Edits to a minibinder against a bacterial DUF4468 domain-containing protein

The target is a bacterial protein containing a DUF4468 domain. Its binding site is largely helical, mixing acidic, polar and hydrophobic side chains. No binder described here has been made or assayed; all structures and outcomes are computed.

Target sequence: MNRFYLYNIIALSSGLLNCQVNWHEGNMNKLANFNVNVVVDGLEGTVSSEWIQSKIVEELDEYKIQSSENIEYPLLRILLMGKSMIEVPGTYYIIEFSVIHHSVTIEEYSESFTYNEQINKFRVSKLYEHQSIGYSNNEHLRERLLTALDGHMSLFISQWFADNPRRQY

Starting binder, 84 residues: SELKDALLEVLEIAETDDQPEIVEKAEEYTEEYAADEDAGLFFKLALDTFAGVDDPEILRERLRFVKKRIKKFLRRRFPDALDQ

This is the structural model for those sequences.
Amino acid sequence: MNRFYLYNIIALSSGLLNCQVNWHEGNMNKLANFNVNVVVDGLEGTVSSEWIQSKIVEELDEYKIQSSENIEYPLLRILLMGKSMIEVPGTYYIIEFSVIHHSVTIEEYSESFTYNEQINKFRVSKLYEHQSIGYSNNEHLRERLLTALDGHMSLFISQWFADNPRRQY
Amino acid sequence: SELKDALLEVLEIAETDDQPEIVEKAEEYTEEYAADEDAGLFFKLALDTFAGVDDPEILRERLRFVKKRIKKFLRRRFPDALDQ
């Protein structure tokens, strides 16, 4: 995989987030169940997607945020990508949390639809996103990944709390 | 380290239910440790979690959350910080 595409995607996403502070505020209101999907690419020797998924599901359950494999629920996608280089001892990595779900435009929302009509009008939209990039030597890579993952999880749960204040009561 | 001590201080204040003091310290440490992008996160997390919360029961749940996340970070970054 081309490292320049990886860096360009990160830089572009970071710039969008910096320009659109608060764009995801409120987007997770009343979303209490997530379809969790973890993708690990280039880091399989350090972490497994199955292990990370089980930890994510366990942490969501601790805060009474449910998870299921029902495709009609919002997708919580966790992406861990890494690349090690021969010239430099260590690994560059990217971690992304995102929530992807169906949405309608404001124009389409103002029209009355039946369930079947609503399915035809839905768009797939990103409701939440947080990305980070890191670098670690191989001896500390797992620790650094898990620390970064924990930070991402904390930010996700904090935003979920902000979007769902009555659920915490 | 100074970061370790700052995180432990926020944990100690969280035990007292003193919301204005937590917010004050979270603001101070967010700016002081902004260059440490892993650790600055947890001070900002504390600030964002407490700001604008009026309901005491919601605040108590939020304090529990922040304490758990800071402790988890401390166990990874400063493994001896929570040894009692």

The starting binder rests its third and fourth helices against the target stretch from Leu146 to Phe161 and also reaches target Glu59, Glu62, Tyr63 and Tyr169. Each design is made from, and compared with, the best so far, called the incumbent. All edits are to the binder.

Design 1. The edits under evaluation are p.Glu57Thr, p.Phe65Tyr and p.Arg69Leu, and the result is predicted to bind far more loosely than the incumbent, the starting binder. All lie in helix 4. Binder Glu57 has no steady contact, Phe65 packs against target Tyr63, Ser154, Ile157, Ser158 and Phe161, and Arg69 forms salt bridges with target Glu59 and Asp150. The variant has no reliable pose, and no single edit can be blamed.

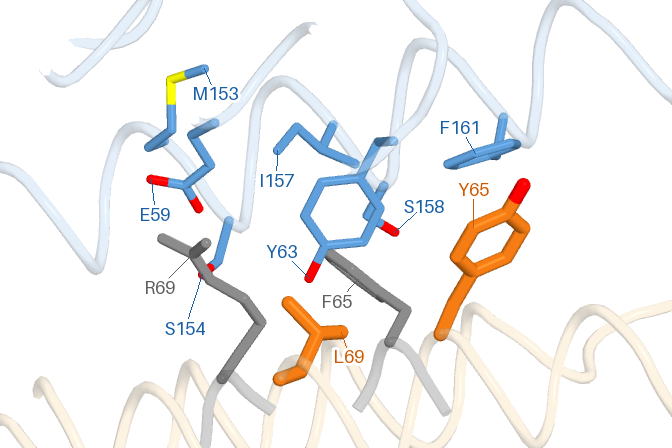
Edits p.Phe65Tyr and p.Arg69Leu near target Glu59, Tyr63, Ser154 and Phe161, with old side chains gray, new ones orange and target residues blue. The close-ups each come from a single predicted structure, whose polar contacts are dashed; the text counts only contacts that most of the models share.

Design 2. For p.Arg62Ile against the incumbent, the prediction is far worse. Binder Arg62, in helix 4, lies against target Phe161 and hydrogen-bonds to its backbone. Isoleucine is shorter and has no side-chain donor, which may explain why no dependable binding mode emerges.

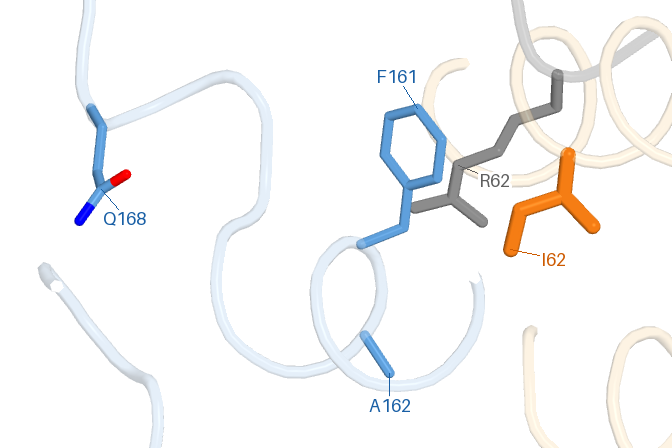
Edit p.Arg62Ile beside target Phe161, Ala162 and Gln168.

Design 3. Together, p.Leu45Ser, p.Thr49Ala and p.Arg69Gln are predicted to strengthen binding greatly, and this design becomes the incumbent. In helix 3, Ser45 keeps the leucine's packing against target Ser154, adds a hydrogen bond to it, and bonds through its backbone to target Ser158. Position 49 only grazes the target before and after. Gln69 trades the arginine's salt bridges and hydrogen bonds for a hydrogen bond to target Glu59, still resting on Ser154. Binder Phe42 now meets target Asp150 and Gly151, and binder Lys44 meets Leu155. Smaller side chains may let the helices seat closer, but the credit cannot be divided.

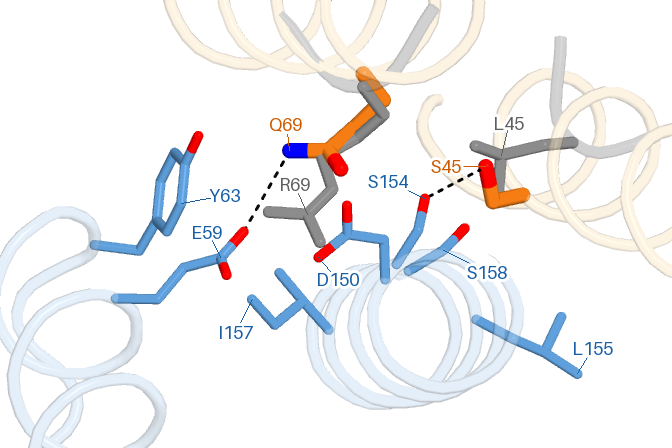
Edits p.Arg69Gln and p.Leu45Ser with target Glu59, Asp150, Ser154 and Ser158.

Design 4. Here it is p.Glu21Ala that is evaluated, and the binder is predicted to be tighter than the incumbent, which it replaces. Position 21, in helix 2, makes no steady target contact in either form. Elsewhere, binder Arg76 gains a salt bridge to target Glu143. Alanine favors helices, but the contacts do not show how this edit acts.

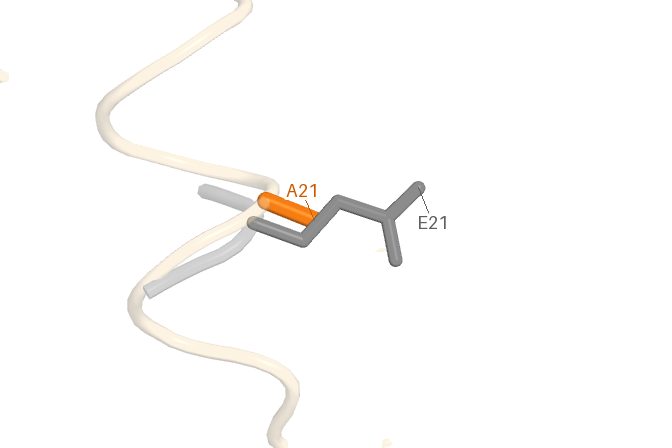
Edit p.Glu21Ala, with no target residue close enough to draw.

Design 5. Set against the incumbent, p.Leu41Lys is computed to be far worse. Binder Leu41, in helix 3, sits on target Gly151 and His152, and the lysine variant cannot be placed with confidence. Glycine leaves room for close nonpolar packing, where a charged group is probably costly to bury.

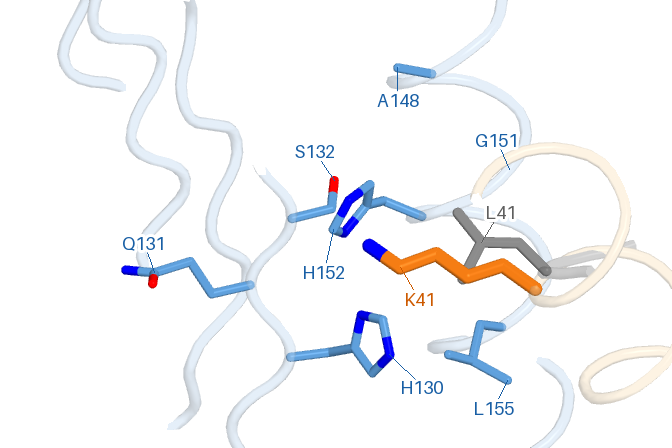
Edit p.Leu41Lys, laid onto the earlier pose, near target His130, Gly151, His152 and Leu155.

Design 6. The combination of p.Leu41Ile, p.Glu57Leu and p.Arg62Phe is predicted to weaken binding greatly. No trustworthy pose is found. The edits reshape the side chain on target Gly151 and His152, replace a glutamate that only brushes target Arg167, and remove Arg62's hydrogen bonds to the backbone of target Phe161 and Asn164. The last loss echoes design 2 and could suffice, so isoleucine at 41 cannot be judged separately.

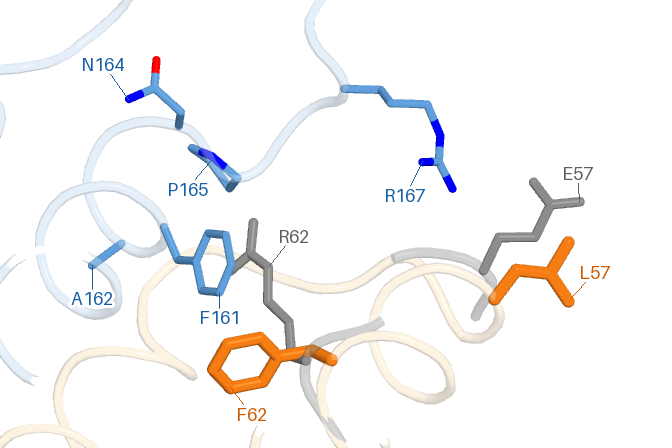
Edits p.Arg62Phe and p.Glu57Leu, laid onto the earlier pose, near target Phe161, Asn164 and Arg167.

Design 7. The edit evaluated is p.Glu37Asn, and the resulting binder is predicted to be far looser than the incumbent. Binder Glu37, in the loop before helix 3, skims target Ser132 and Ile133; asparagine hydrogen-bonds to the Ile133 backbone. Binder Asp38 and Ser45 also gain contacts. However, the salt bridges from binder Glu61 to target Arg167 and from binder Arg76 to target Glu143 disappear, as does Phe65's packing on target Ser158. The local gain may come at the expense of how helix 4 sits.

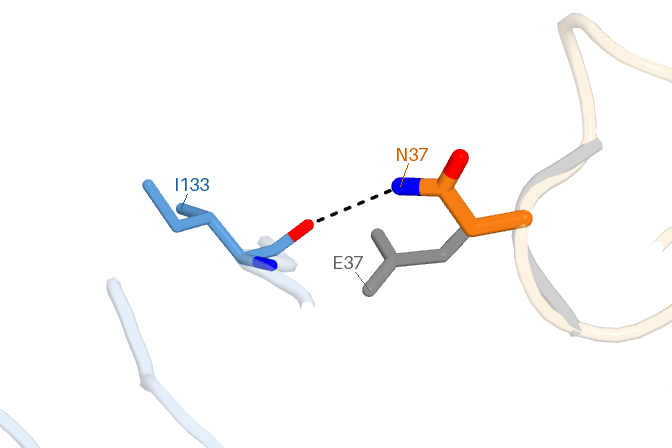
Edit p.Glu37Asn beside target Ile133, with the old binder laid onto the new pose.

Design 8. For p.Arg62Leu against the incumbent, the computed outcome is far worse. The binder adopts a different pose, in which Leu62 merely grazes target Tyr135 and the bonds to the Phe161 and Asn164 backbone are gone. Isoleucine and leucine alone, and phenylalanine in combination, all fare badly here, suggesting that nonpolar bulk cannot replace arginine's hydrogen bonding.

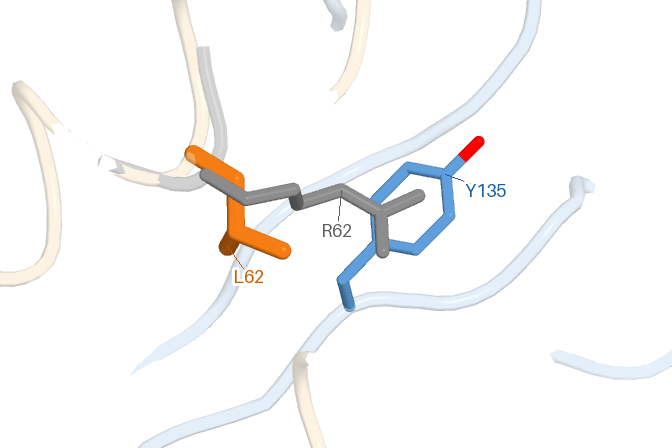
Edit p.Arg62Leu near target Tyr135, with the old binder laid onto the new pose.

Design 9. The edit p.Phe65Gln is predicted to weaken binding greatly. The binder's ring occupies the patch formed by target Tyr63, Ser154, Ile157, Ser158 and Phe161, and with glutamine no convincing pose remains. A flexible amide is probably a poor partner for the aromatic and aliphatic side chains there.

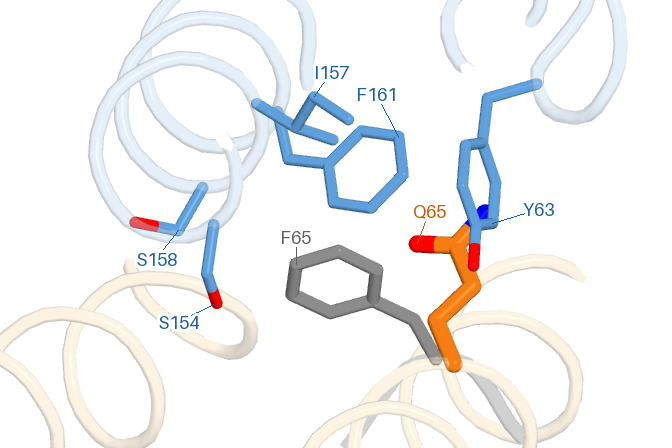
Edit p.Phe65Gln, laid onto the earlier pose, among target Tyr63, Ser154, Ile157, Ser158 and Phe161.

Design 10. It is p.Ser45Lys, p.Asp48Glu and p.Lys72Leu that are evaluated, and the binder is predicted to be far looser than the incumbent. The edits put a long side chain where Ser45 bonds to target Ser154, lengthen the acid resting on target Ser158, and remove Lys72's salt bridge to target Glu59. The complex is not modelled reliably, and any of these could be responsible.

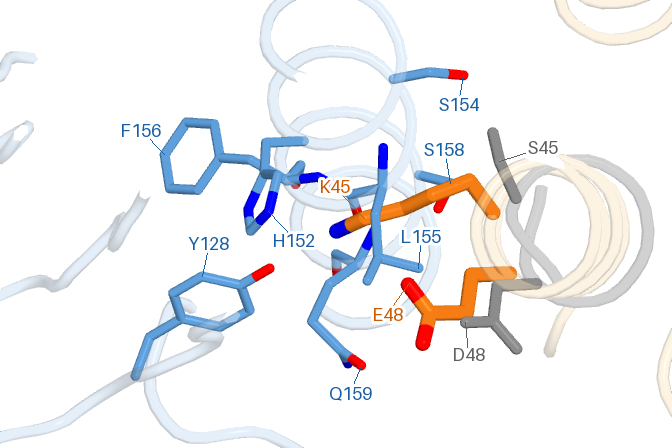
Edits p.Ser45Lys and p.Asp48Glu, laid onto the earlier pose, near target Ser154, Leu155, Ser158 and Gln159.

Design 11. Relative to the incumbent, p.Ile22Val is predicted to be better, and it is carried forward. Neither side chain at this helix 2 position holds a target contact. The backbones of binder Ser45 and Ala49 gain hydrogen bonds to target Ser158, while binder Asp48 stops packing against it. A small adjustment within the binder's fold is a possible cause.

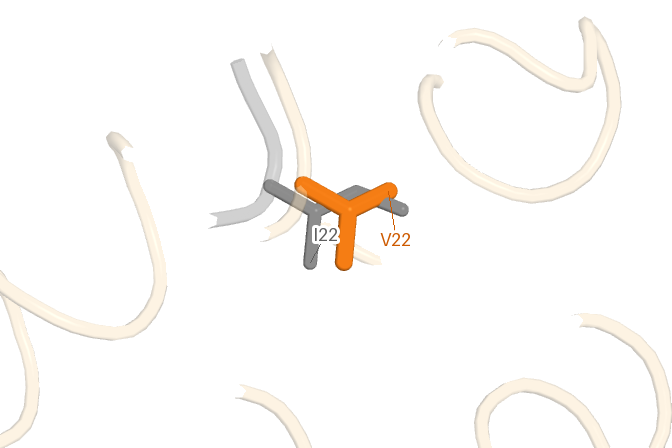
Edit p.Ile22Val, with no target residue near enough to show.

Design 12. The pair p.Gly40Val and p.Asp48Asn is predicted to strengthen binding, giving a new incumbent. Both lie in helix 3, where position 40 stays clear of the target. Asp48 only skirts the surface, whereas Asn48 packs against target Ser158 and hydrogen-bonds to it. Binder Leu41 gains target His130, although the backbone bonds of design 11 and Lys44's packing on target Leu155 are lost. A neutral amide may suit this uncharged spot, but neither edit is isolated.

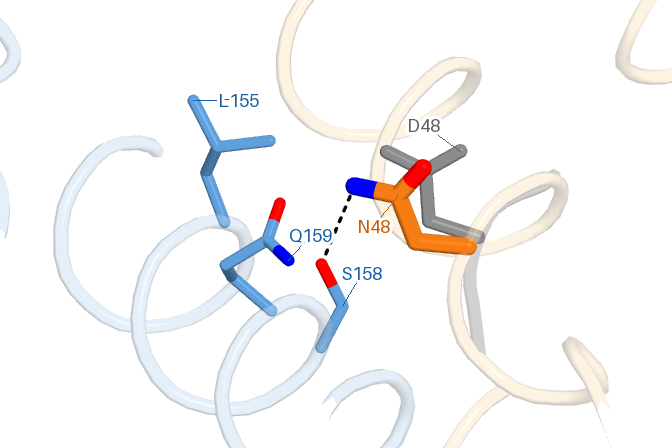
Edit p.Asp48Asn beside target Leu155, Ser158 and Gln159.

Design 13. The edit under evaluation is p.Phe65Ile, and the binder is predicted to be far looser than the incumbent. Isoleucine still touches target Tyr63 and Phe161 but no longer packs against Ser154, Ile157 or Ser158. Binder Leu41 loses target His130 and His152, and binder Ser45 loses hydrogen bonding to Ser154, despite new contacts from binder Lys68 and Lys72. Hydrophobicity alone seems insufficient; the breadth of the ring probably matters.

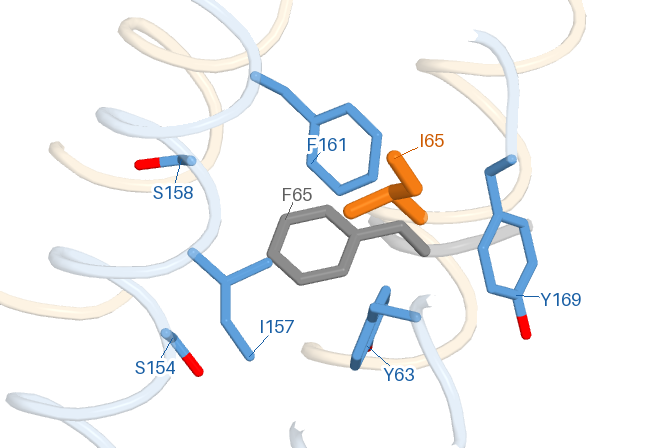
Edit p.Phe65Ile among target Tyr63, Ser154, Ile157, Ser158 and Phe161.

Design 14. For p.Gln69His against the incumbent, the prediction is about equivalent, and glutamine stays. Histidine preserves the hydrogen bonds to target Glu59 and Ser154 and adds one to Tyr63, while binder Lys68 gains a salt bridge to Glu59. Either polar side chain appears adequate, and the extra bonds bring no clear predicted benefit.

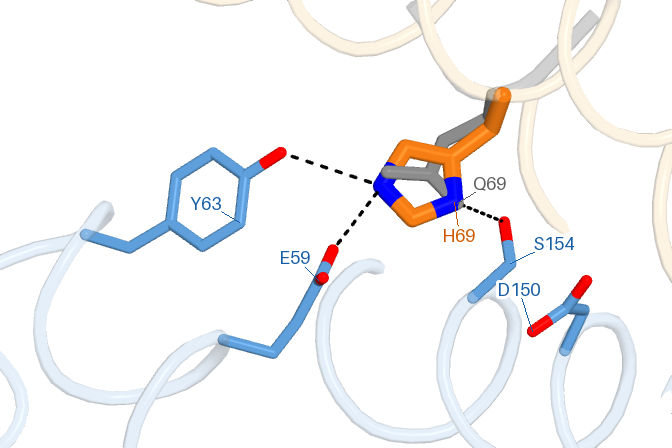
Edit p.Gln69His with target Glu59, Tyr63, Asp150 and Ser154.

Design 15. The edit p.Lys44Arg is predicted to leave binding essentially unchanged and is not kept. In helix 3, lysine lightly touches target Leu155 and Ser158, whereas arginine packs against Leu155. The charge is conserved, and this peripheral contact seems to count for little.

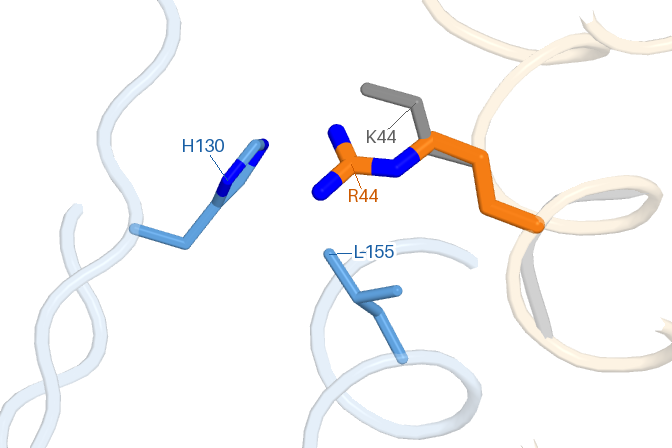
Edit p.Lys44Arg near target His130 and Leu155.

Design 16. It is p.Ala51Val that is evaluated, and the binder is predicted to be about as tight as the incumbent, which stands. Both side chains rest on target Ala162 from the loop after helix 3. The larger valine finds no new partner.

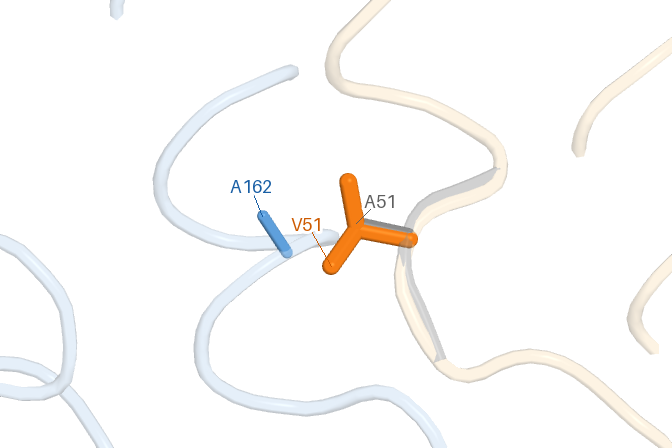
Edit p.Ala51Val beside target Ala162.

Design 17. Compared with the incumbent, p.Asn48Ser is computed to be about equivalent, so asparagine remains. Serine keeps the hydrogen bond to target Ser158 but not the packing. The backbones of binder Ser45 and Ala49 regain their bonds to Ser158, while binder Leu41 loses target His130. Either small, neutral hydrogen-bonding residue appears to serve.

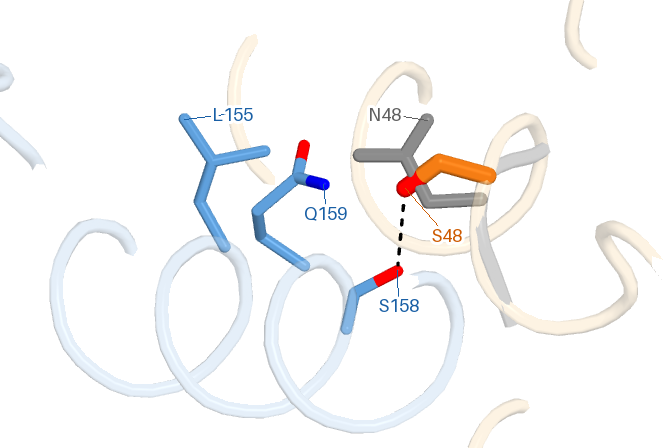
Edit p.Asn48Ser with target Leu155, Ser158 and Gln159.

Design 18. Together, p.Ser45Tyr, p.Ala51Val and p.Glu57Leu are predicted to weaken binding greatly. Tyr45 lies against target Leu155, abandoning serine's hydrogen bonds to Ser154. Binder Leu41 loses target His130 and His152, and binder Phe65 loses Ser154. Valine at 51 still meets target Ala162 and is neutral alone, while position 57 only brushes target Gln168 before and after. Crowding by tyrosine is the likeliest cause, though it is not isolated.

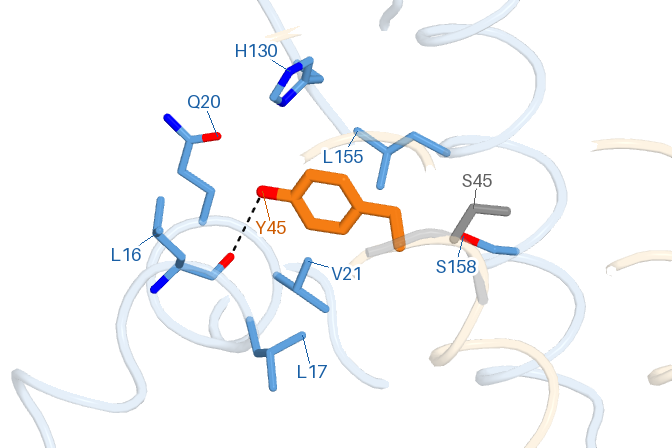
Edit p.Ser45Tyr near target His130, Leu155 and Ser158.

The best overall is design 12, predicted to bind far better than the start, with a confidently modelled interface. It carries p.Glu21Ala, p.Ile22Val, p.Gly40Val, p.Leu45Ser, p.Asp48Asn, p.Thr49Ala and p.Arg69Gln.

Final binder: SELKDALLEVLEIAETDDQPAVVEKAEEYTEEYAADEDAVLFFKSALNAFAGVDDPEILRERLRFVKKQIKKFLRRRFPDALDQ

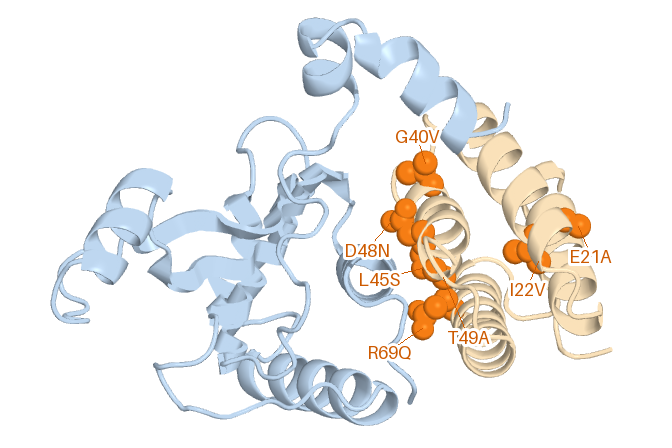
The final complex, with the target pale blue, the binder pale orange and side chains that differ from the start as orange spheres.

Against this target, the predictions favor a binder with phenylalanine at 65, covering the patch between target Tyr63 and Phe161, and arginine at 62, bonding to the backbone of target Phe161, Asn164 and Arg167. They favor leucine at 41 over target Gly151 and His152. Facing target Ser154 and Ser158, they favor compact, neutral polar side chains: serine at 45, asparagine or serine at 48, and glutamine or histidine at 69, which also reaches target Glu59. The support for serine at 45 comes only from combined edits.

Around this center, binder Lys68, Lys72 and Arg76 pair with target acids and binder Asp38 with target Arg144, though none is varied alone. Positions 44 and 51 tolerate conservative changes, and alanine at 21 and valine at 22 help without touching the target. The predictions argue against nonpolar replacements at 62, loss of the ring at 65, lysine at 41, asparagine at 37 and, less certainly, bulky side chains at 45.